# Designing a minibinder against a bacterial pyridoxamine 5'-phosphate oxidase domain

The target was a bacterial protein containing a pyridoxamine 5'-phosphate oxidase N-terminal domain. Its binding site combined strand residues, a short helical stretch and loops rich in basic side chains.

Target sequence: MKALSEKAKQIIEKILYITLATISKDGQPWNSPVYCAFDENYNFYWISWRENQHSKNIRDNNRVFIVIYDSTVSEGQGQGVYIQAKAYELNDEKNINNALKYLDGRIGKQDRHKASQFQGNMPRRIYKAVPEKAWVNVDSRINGEFVDKRVEIKL

Starting binder, 93 residues: MKETFPDFFAKLYTTIMRLRQAGEIDNDTFDQAEDAADRAFLEVEDNGELGVEIPAETVARLLAAARELIIEKARSGGKVTAEQFLEILRRAQ

Predicted structure:
Amino acid sequence: MKALSEKAKQIIEKILYITLATISKDGQPWNSPVYCAFDENYNFYWISWRENQHSKNIRDNNRVFIVIYDSTVSEGQGQGVYIQAKAYELNDEKNINNALKYLDGRIGKQDRHKASQFQGNMPRRIYKAVPEKAWVNVDSRINGEFVDKRVEIKL
Amino acid sequence: MKETFPDFFAKLYTTIMRLRQAGEIDNDTFDQAEDAADRAFLEVEDNGELGVEIPAETVARLLAAARELIIEKARSGGKVTAEQFLEILRRAQ
């Protein structure tokens, strides 16, 4: 279990864009790749326009699913991290500044942001996803058949 | 009616998004324009100019100039830069 959790953390650290699944008001699934940073507790942070479809979806239903997958490997070697989470739009300066610490840190000092760029009449916001459950996929054989399954881990 | 430079930037960010949504610029130009707007905003703040008030009709003219600049750079393969947006803002003075 600890080996799988460490593998998941390596994937999260390596892969810059997550795939964020959201649900529209009418129940339609939506996928969005977003450039993400994360904190020590593996909360995820990103910047998005308030009018992006996934931002609208989150305002209506904040239950999201995250996939982080290294698609650059050979066939049969694929590994991903799968995360059930809740997402939040950050509206207060303290939470925005905390998220910006991780976001600016990931993109370098030259692209530093200020909270005022994400408040008021500004069209961009900062979002936070808080994990509830996480899995890593493993390959296994059961009764001679190849079975691709997800093993729950702790981040 | 008076607006401020943050009002201009809010509208500039929205303009950049609308251009991308309409397919008038590609992702590369979108990313450049957004980064340029971010850097220009920080420069205006560092100069203590966020509270400067300008007529709303001037903001509209500056936004039109910024929009045309972004489209021109997208079509010519040129780059959108913070200095270009700062030059446009200097026309308010």
């Amino acid at each position: 279990m600890k080996a799988l959790s460490e593998k998941a953390k390596q994937i999260i650290e390596k892969i810059l864009y997550i795939t964020l699944a959201t649900i529209s008001k009418d129940g339609q699934p939506w996928n969005s790749p977003v450039y993400c940073a994360f904190d020590e507790n593996y909360n995820f942070y990103w910047i998005s326009w308030r009018e992006n479809q996934h931002s609208k979806n989150i305002r209506d239903n904040n239950r999201v699913f995250i996939v982080i997958y290294d698609s650059t490997v050979s066939e049969g070697q694929g590994q991903g991290v799968y995360i059930q989470a809740k997402a939040y739009e950050l509206n207060d300066e303290k939470n925005i500044n905390n998220a910006l610490k991780y976001l600016d840190g990931r993109i370098g000092k030259q692209d530093r942001h200020k909270a005022s760029q994400f408040q008021g009449n500004m069209p961009r916001r900062i979002y936070k996803a808080v994990p509830e459950k996480a899995w890593v996929n493993v390959d296994s054989r059961i009764n001679g058949e190849f079975v691709d399954k997800r093993v729950e881990i702790k981040l | 009616m008076k607006e401020t430079f943050p009002d201009f930037f809010a509208k500039l960010y929205t303009t950049i998004m609308r251009l991308r949504q309409a397919g008038e610029i590609d992702n590369d130009t979108f990313d450049q324009a957004e980064d340029a707007a971010d850097r220009a905003f920080l420069e205006v703040e560092d100069n203590g100019e966020l509270g400067v008030e300008i007529p709303a009709e001037t903001v509209a003219r500056l936004l039109a100039a910024a929009r045309e600049l972004i489209i021109e750079k997208a079509r010519s393969g040129g780059k959108v830069t913070a200095e270009q947006f700062l030059e446009i803002l200097r026309r308010a003075q």

The binder set its first two helices against a target surface that included Trp49, Lys114, Gln117, Met122 and Arg124. Each step changed the binder and compared it with the parent, the best design up to that point. All structures and binding outcomes were computed, and none was measured experimentally.

## Step 1: Pro6→Glu + Glu45→Leu

Pro6→Glu + Glu45→Leu weakened predicted binding. The binder adopted a different pose: position 6 moved from the fringe of target Met122 to Trp49, and position 45 left target Lys114 for Asn121. Removing an acid beside that lysine may have cost an electrostatic attraction. The parent was kept.

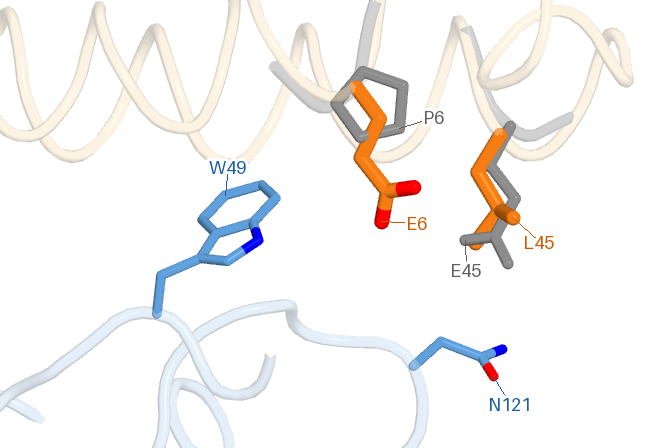
Pro6→Glu + Glu45→Leu near target Trp49 and Asn121, with the old binder laid onto the new pose, old side chains gray, new ones orange and target residues blue. The close-ups each come from a single predicted structure, whose polar contacts are dashed; a bond that most other predictions lack is treated as absent in the text.

## Step 2: Met17→Lys + Phe30→Gln

The binder carrying Met17→Lys + Phe30→Gln fell far short of the parent in predicted binding. Both original side chains lay against target Trp49. Lys17 stayed there and hydrogen-bonded to target Asn52, but Gln30 made no lasting contact, and binder Glu34 lost its salt bridge to target Arg124. Polar groups probably covered the indole ring poorly.

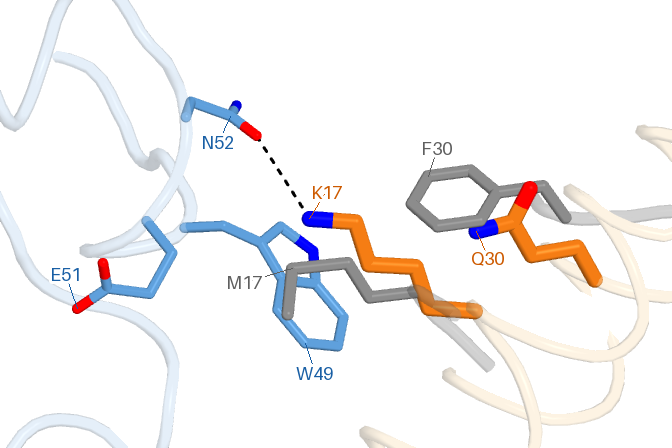
Met17→Lys + Phe30→Gln with target Trp49, Glu51 and Asn52.

## Step 3: Ala10→Met + Phe41→His

Judged against the parent, Ala10→Met + Phe41→His greatly diminished predicted binding. Ala10 had nestled against target Asn121 and Met122, and Phe41 against Gln117 and Met122. The variant could not be placed reliably, so crowding by methionine and poorer nonpolar packing by histidine remained conjectures.

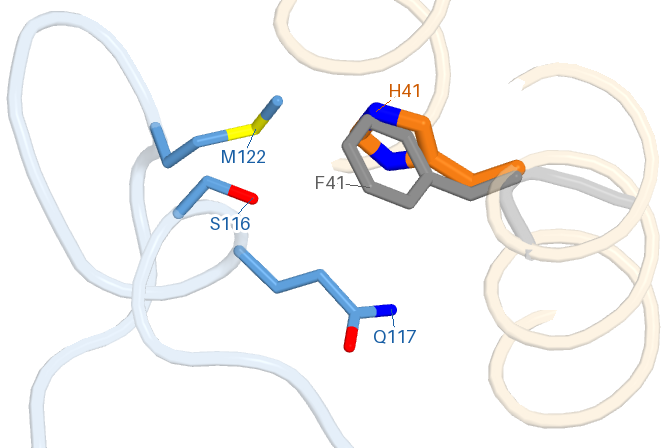
Phe41→His near target Ser116, Gln117 and Met122, with the variant laid onto the parent's pose.

## Step 4: Asp35→Asn + Asp38→Gln

Asp35→Asn + Asp38→Gln sharply weakened predicted binding and left the pose uncertain. Asp35 had no stable partner, whereas Asp38 had hydrogen-bonded to target His113 and Gln117 and formed a salt bridge with Arg124. A neutral amide cannot supply that charge pairing, making position 38 the likelier cause.

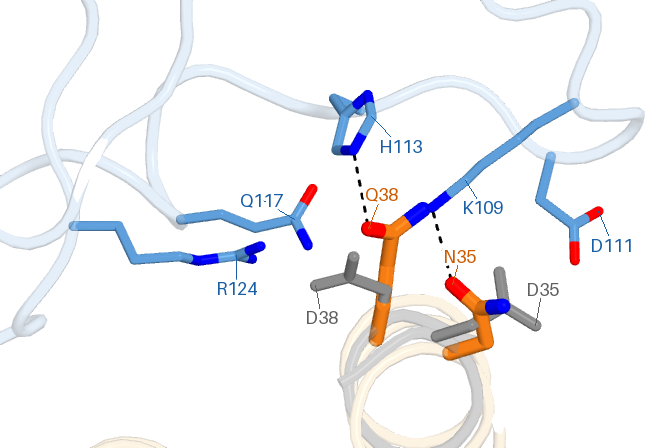
Asp35→Asn + Asp38→Gln with target Lys109, His113, Gln117 and Arg124.

## Step 5: Met17→Ala + Glu34→Arg

With Met17→Ala + Glu34→Arg, the binder badly underperformed the parent in modelled binding. Ala17 still touched target Trp49, though with a smaller side chain. Glu34 had hydrogen-bonded to Trp49 and paired with target Arg124; Arg34 only grazed that arginine, plausibly because attraction had become repulsion.

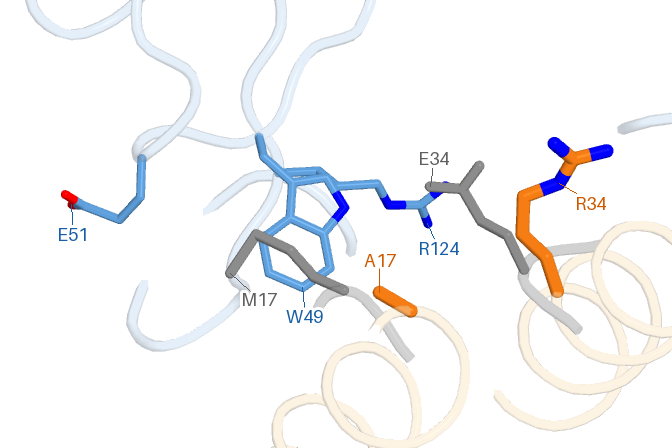
Met17→Ala + Glu34→Arg with target Trp49, Glu51 and Arg124.

## Step 6: Ala10→His + Leu42→Arg

Relative to the parent, Ala10→His + Leu42→Arg conferred much poorer predicted binding. No dependable pose emerged. Leu42 had rested on target Arg112 and Lys114, an unpromising setting for another positive charge, while histidine may have been too bulky for Ala10's place.

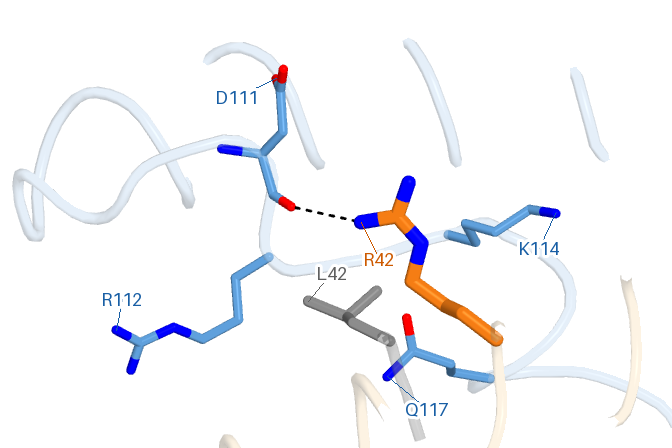
Leu42→Arg with target Asp111, Arg112, Lys114 and Gln117.

## Step 7: Ala10→Met + Asp38→Glu

Ala10→Met + Asp38→Glu greatly weakened predicted binding, again without a reliable pose. Glutamate kept the charge but reached one carbon farther, possibly misaligning it with target His113, Gln117 and Arg124. However, Met10 had also appeared in step 3 and might alone have explained the loss.

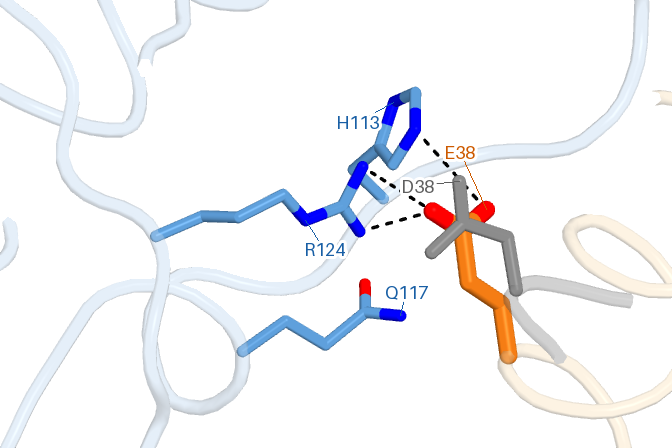
Asp38→Glu with target His113, Gln117 and Arg124.

## Step 8: Ala10→Gly + Leu42→Ile

The binder bearing Ala10→Gly + Leu42→Ile trailed the parent in predicted binding. Without alanine's methyl group, position 10 merely brushed target Asn121, Met122 and Pro123. Ile42 retained target Lys114 but lost Arg112. Packing thinned at both positions, and glycine may also have destabilized helix 1.

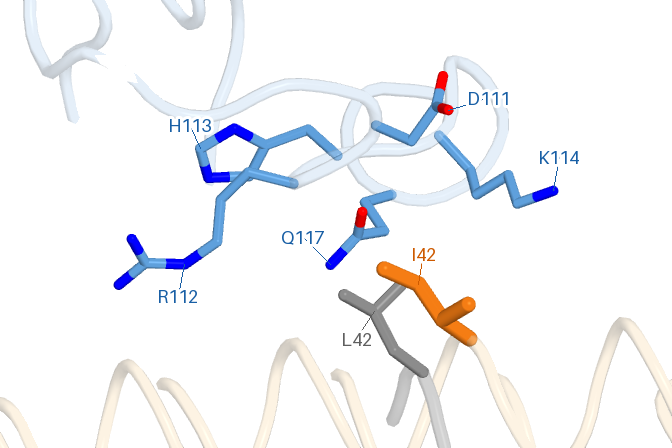
Leu42→Ile with target Arg112, His113, Lys114 and Gln117.

## Step 9: Asp7→Tyr + Asp38→Gln

Against the parent, Asp7→Tyr + Asp38→Gln severely reduced predicted binding. Asp7 had hydrogen-bonded to target Asn121. The variant's placement was uncertain, but the resemblance to step 4 pointed again toward the charge Asp38 offered target Arg124.

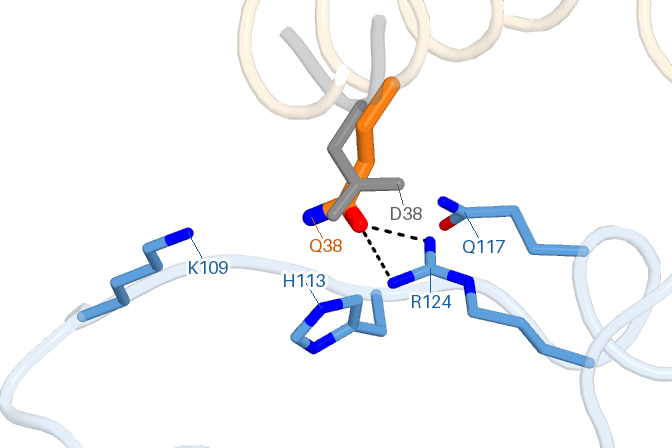
Asp38→Gln with target Lys109, His113, Gln117 and Arg124.

## Step 10: Met17→Phe + Leu42→Val

Met17→Phe + Leu42→Val strengthened predicted binding. Phe17 kept the contact with target Trp49, offering it a broad nonpolar face. Val42 retained target Lys114 and exchanged Arg112 for His113, suggesting that a shorter side chain fitted this loop. Either change could have produced the gain, and the pair became the new parent.

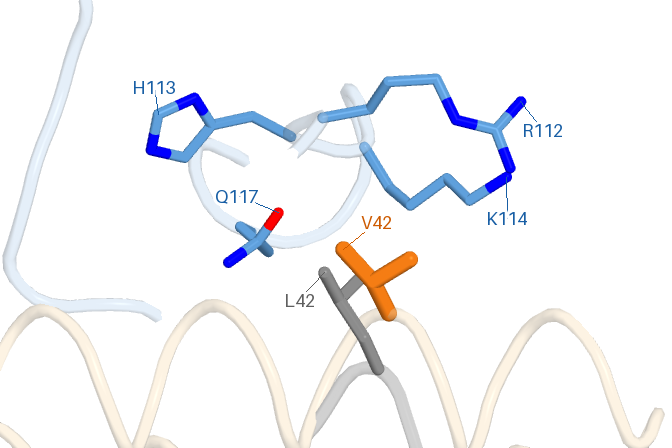
Leu42→Val with target Arg112, His113, Lys114 and Gln117.

## Step 11: Tyr13→Gln + Glu34→Tyr

The binder with Tyr13→Gln + Glu34→Tyr lagged far behind the parent in predicted binding. Tyr13 had lain across target Met122, Pro123 and Arg124 and hydrogen-bonded to Gln117 and Arg124; Gln13 reached only Pro123. Tyr34 touched target Trp49 and Arg124 but could not replace the salt bridge. Weaker anchoring of Arg124 was a likely cause.

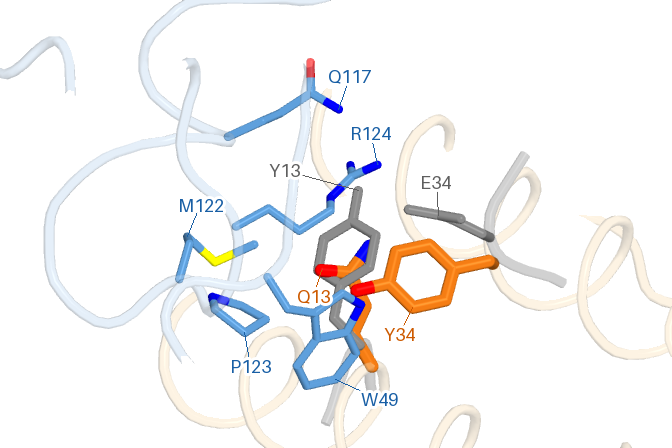
Tyr13→Gln + Glu34→Tyr with target Trp49, Gln117, Met122, Pro123 and Arg124.

## Step 12: Phe17→Leu + Phe41→Tyr

Compared with the parent, Phe17→Leu + Phe41→Tyr conferred improved predicted binding. Leu17 held target Trp49 and also touched Glu51, so an aromatic ring seemed unnecessary there. Tyr41 preserved the packing on target Ser116, Gln117 and Met122, reached Lys114 and added a hydrogen bond to Ser116, a plausible source of the gain. Both changes were carried forward.

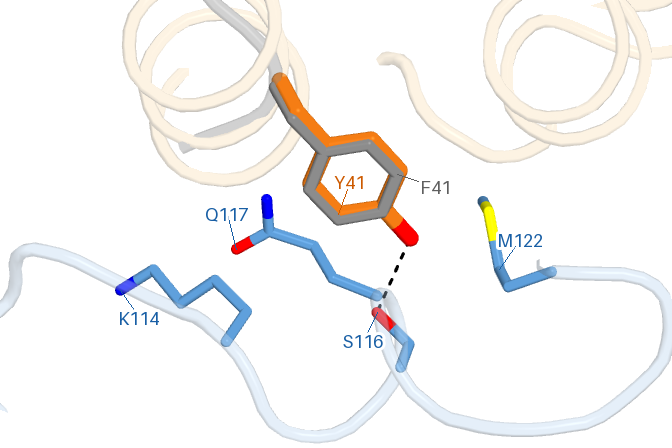
Phe41→Tyr with target Lys114, Ser116, Gln117 and Met122.

## Step 13: Tyr41→Trp + Asp46→Trp

Tyr41→Trp + Asp46→Trp markedly weakened predicted binding. Trp41 kept the hydrogen bond to target Ser116 and most of the packing, but lost Lys114. Trp46 found no steady partner, forfeiting aspartate's salt bridge to the same lysine. Losing hold of Lys114 probably mattered.

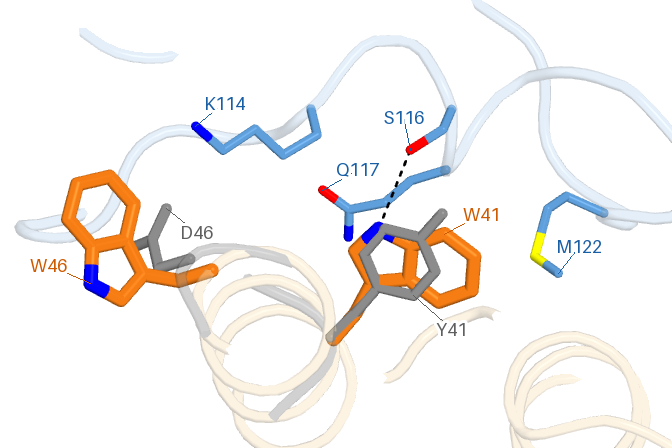
Tyr41→Trp + Asp46→Trp with target Lys114, Ser116, Gln117 and Met122.

## Step 14: Gln21→Asn + Val42→Glu

Carrying Gln21→Asn + Val42→Glu, the binder fell well below the parent in predicted binding. The shorter Asn21 lost glutamine's hydrogen bond to target Glu51. Glu42 touched target Lys114 without forming a salt bridge, and neither it nor binder Asp38 packed against target His113 any longer. Fit seemed to matter more here than complementary charge.

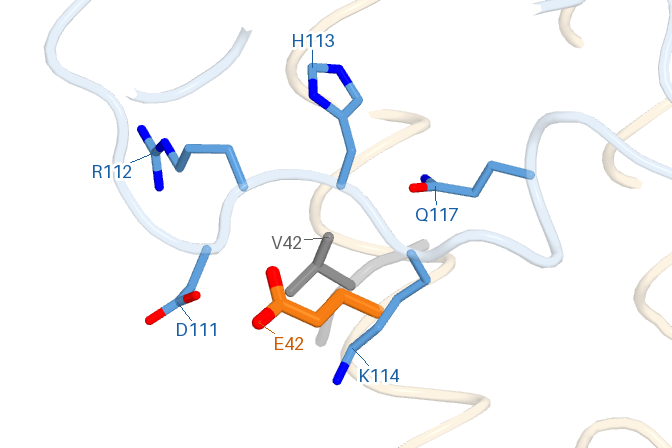
Val42→Glu with target Arg112, His113, Lys114 and Gln117.

## Step 15: Pro6→Ala + Asp28→Gln

Judged against the parent, Pro6→Ala + Asp28→Gln improved predicted binding. Position 6 still only skimmed target Met122, and position 28 had no stable contact before or after, so their contacts did not explain the result. Elsewhere, binder Glu45 gained a salt bridge to target Lys114. Both replacements favor helices and may have acted indirectly. This design became the parent.

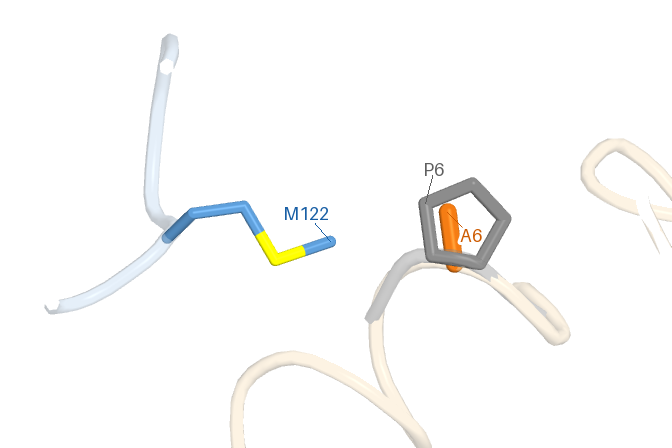
Pro6→Ala beside target Met122.

## Step 16: Asp7→Ser + Tyr13→Gly

Asp7→Ser + Tyr13→Gly greatly weakened predicted binding. Ser7 lost the hydrogen bond to target Asn121, and Gly13 retained only a glancing contact with Pro123 from tyrosine's broad network. Binder Arg18, Phe30 and Glu34 also lost contacts with target Glu51, Trp49 and Arg124, respectively, suggesting that the tyrosine had helped seat both helices.

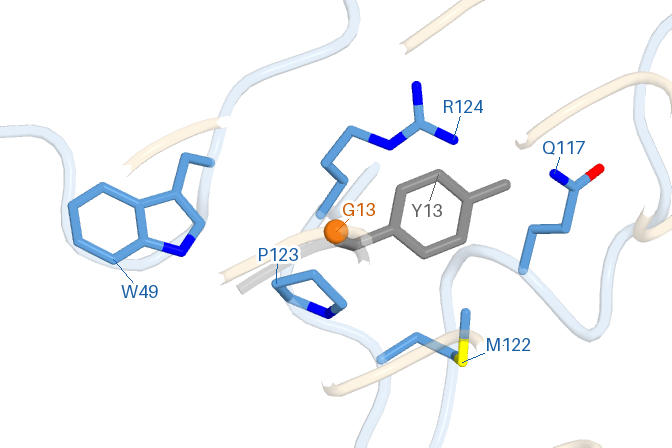
Tyr13→Gly with target Trp49, Gln117, Met122, Pro123 and Arg124.

## The final design

The best design came from step 15 and differed from the start by Pro6→Ala + Met17→Leu + Asp28→Gln + Phe41→Tyr + Leu42→Val. Its interface was modelled with confidence, and its predicted binding was far better than the starting binder's.

Final sequence: MKETFADFFAKLYTTILRLRQAGEIDNQTFDQAEDAADRAYVEVEDNGELGVEIPAETVARLLAAARELIIEKARSGGKVTAEQFLEILRRAQ

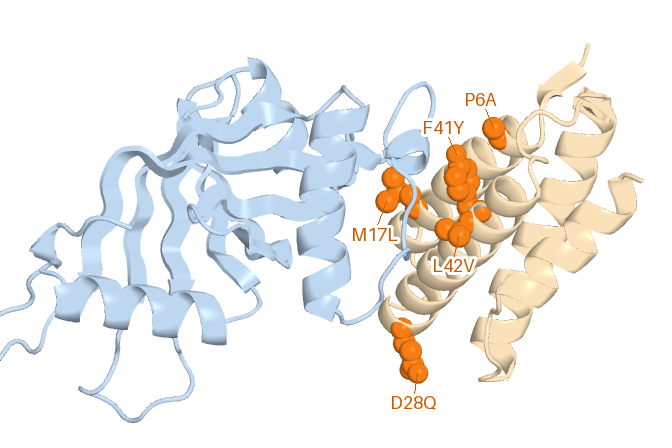
The final complex, with the target pale blue, the binder pale orange and side chains that differ from the start as orange spheres.

## What the target wanted from a binder

Because changes came in pairs, individual preferences were inferred. The predictions favored binder Tyr13, Glu34 and Asp38 gathered around target Arg124, combining aromatic packing with negative charge. They favored sizeable nonpolar side chains, Leu17 and Phe30, against target Trp49, and a small Ala10 beside target Asn121 and Met122, with Asp7 hydrogen-bonding to the asparagine.

Farther along helix 2, they favored Tyr41 for packing and hydrogen bonding at target Ser116, a compact Val42 against target His113 and Lys114, and acids at positions 45 and 46 to pair with that lysine. Binder Arg18 and Asp35 supplied further salt bridges to target Glu51 and Arg112, although binder Arg39 remained near the like charges of target Lys109 and Arg112.

The predictions argued against bulk or glycine at binder position 10, replacing Tyr13, polar residues at 17 and 30, charge at 42, and removing the acids that faced target Arg124 and Lys114.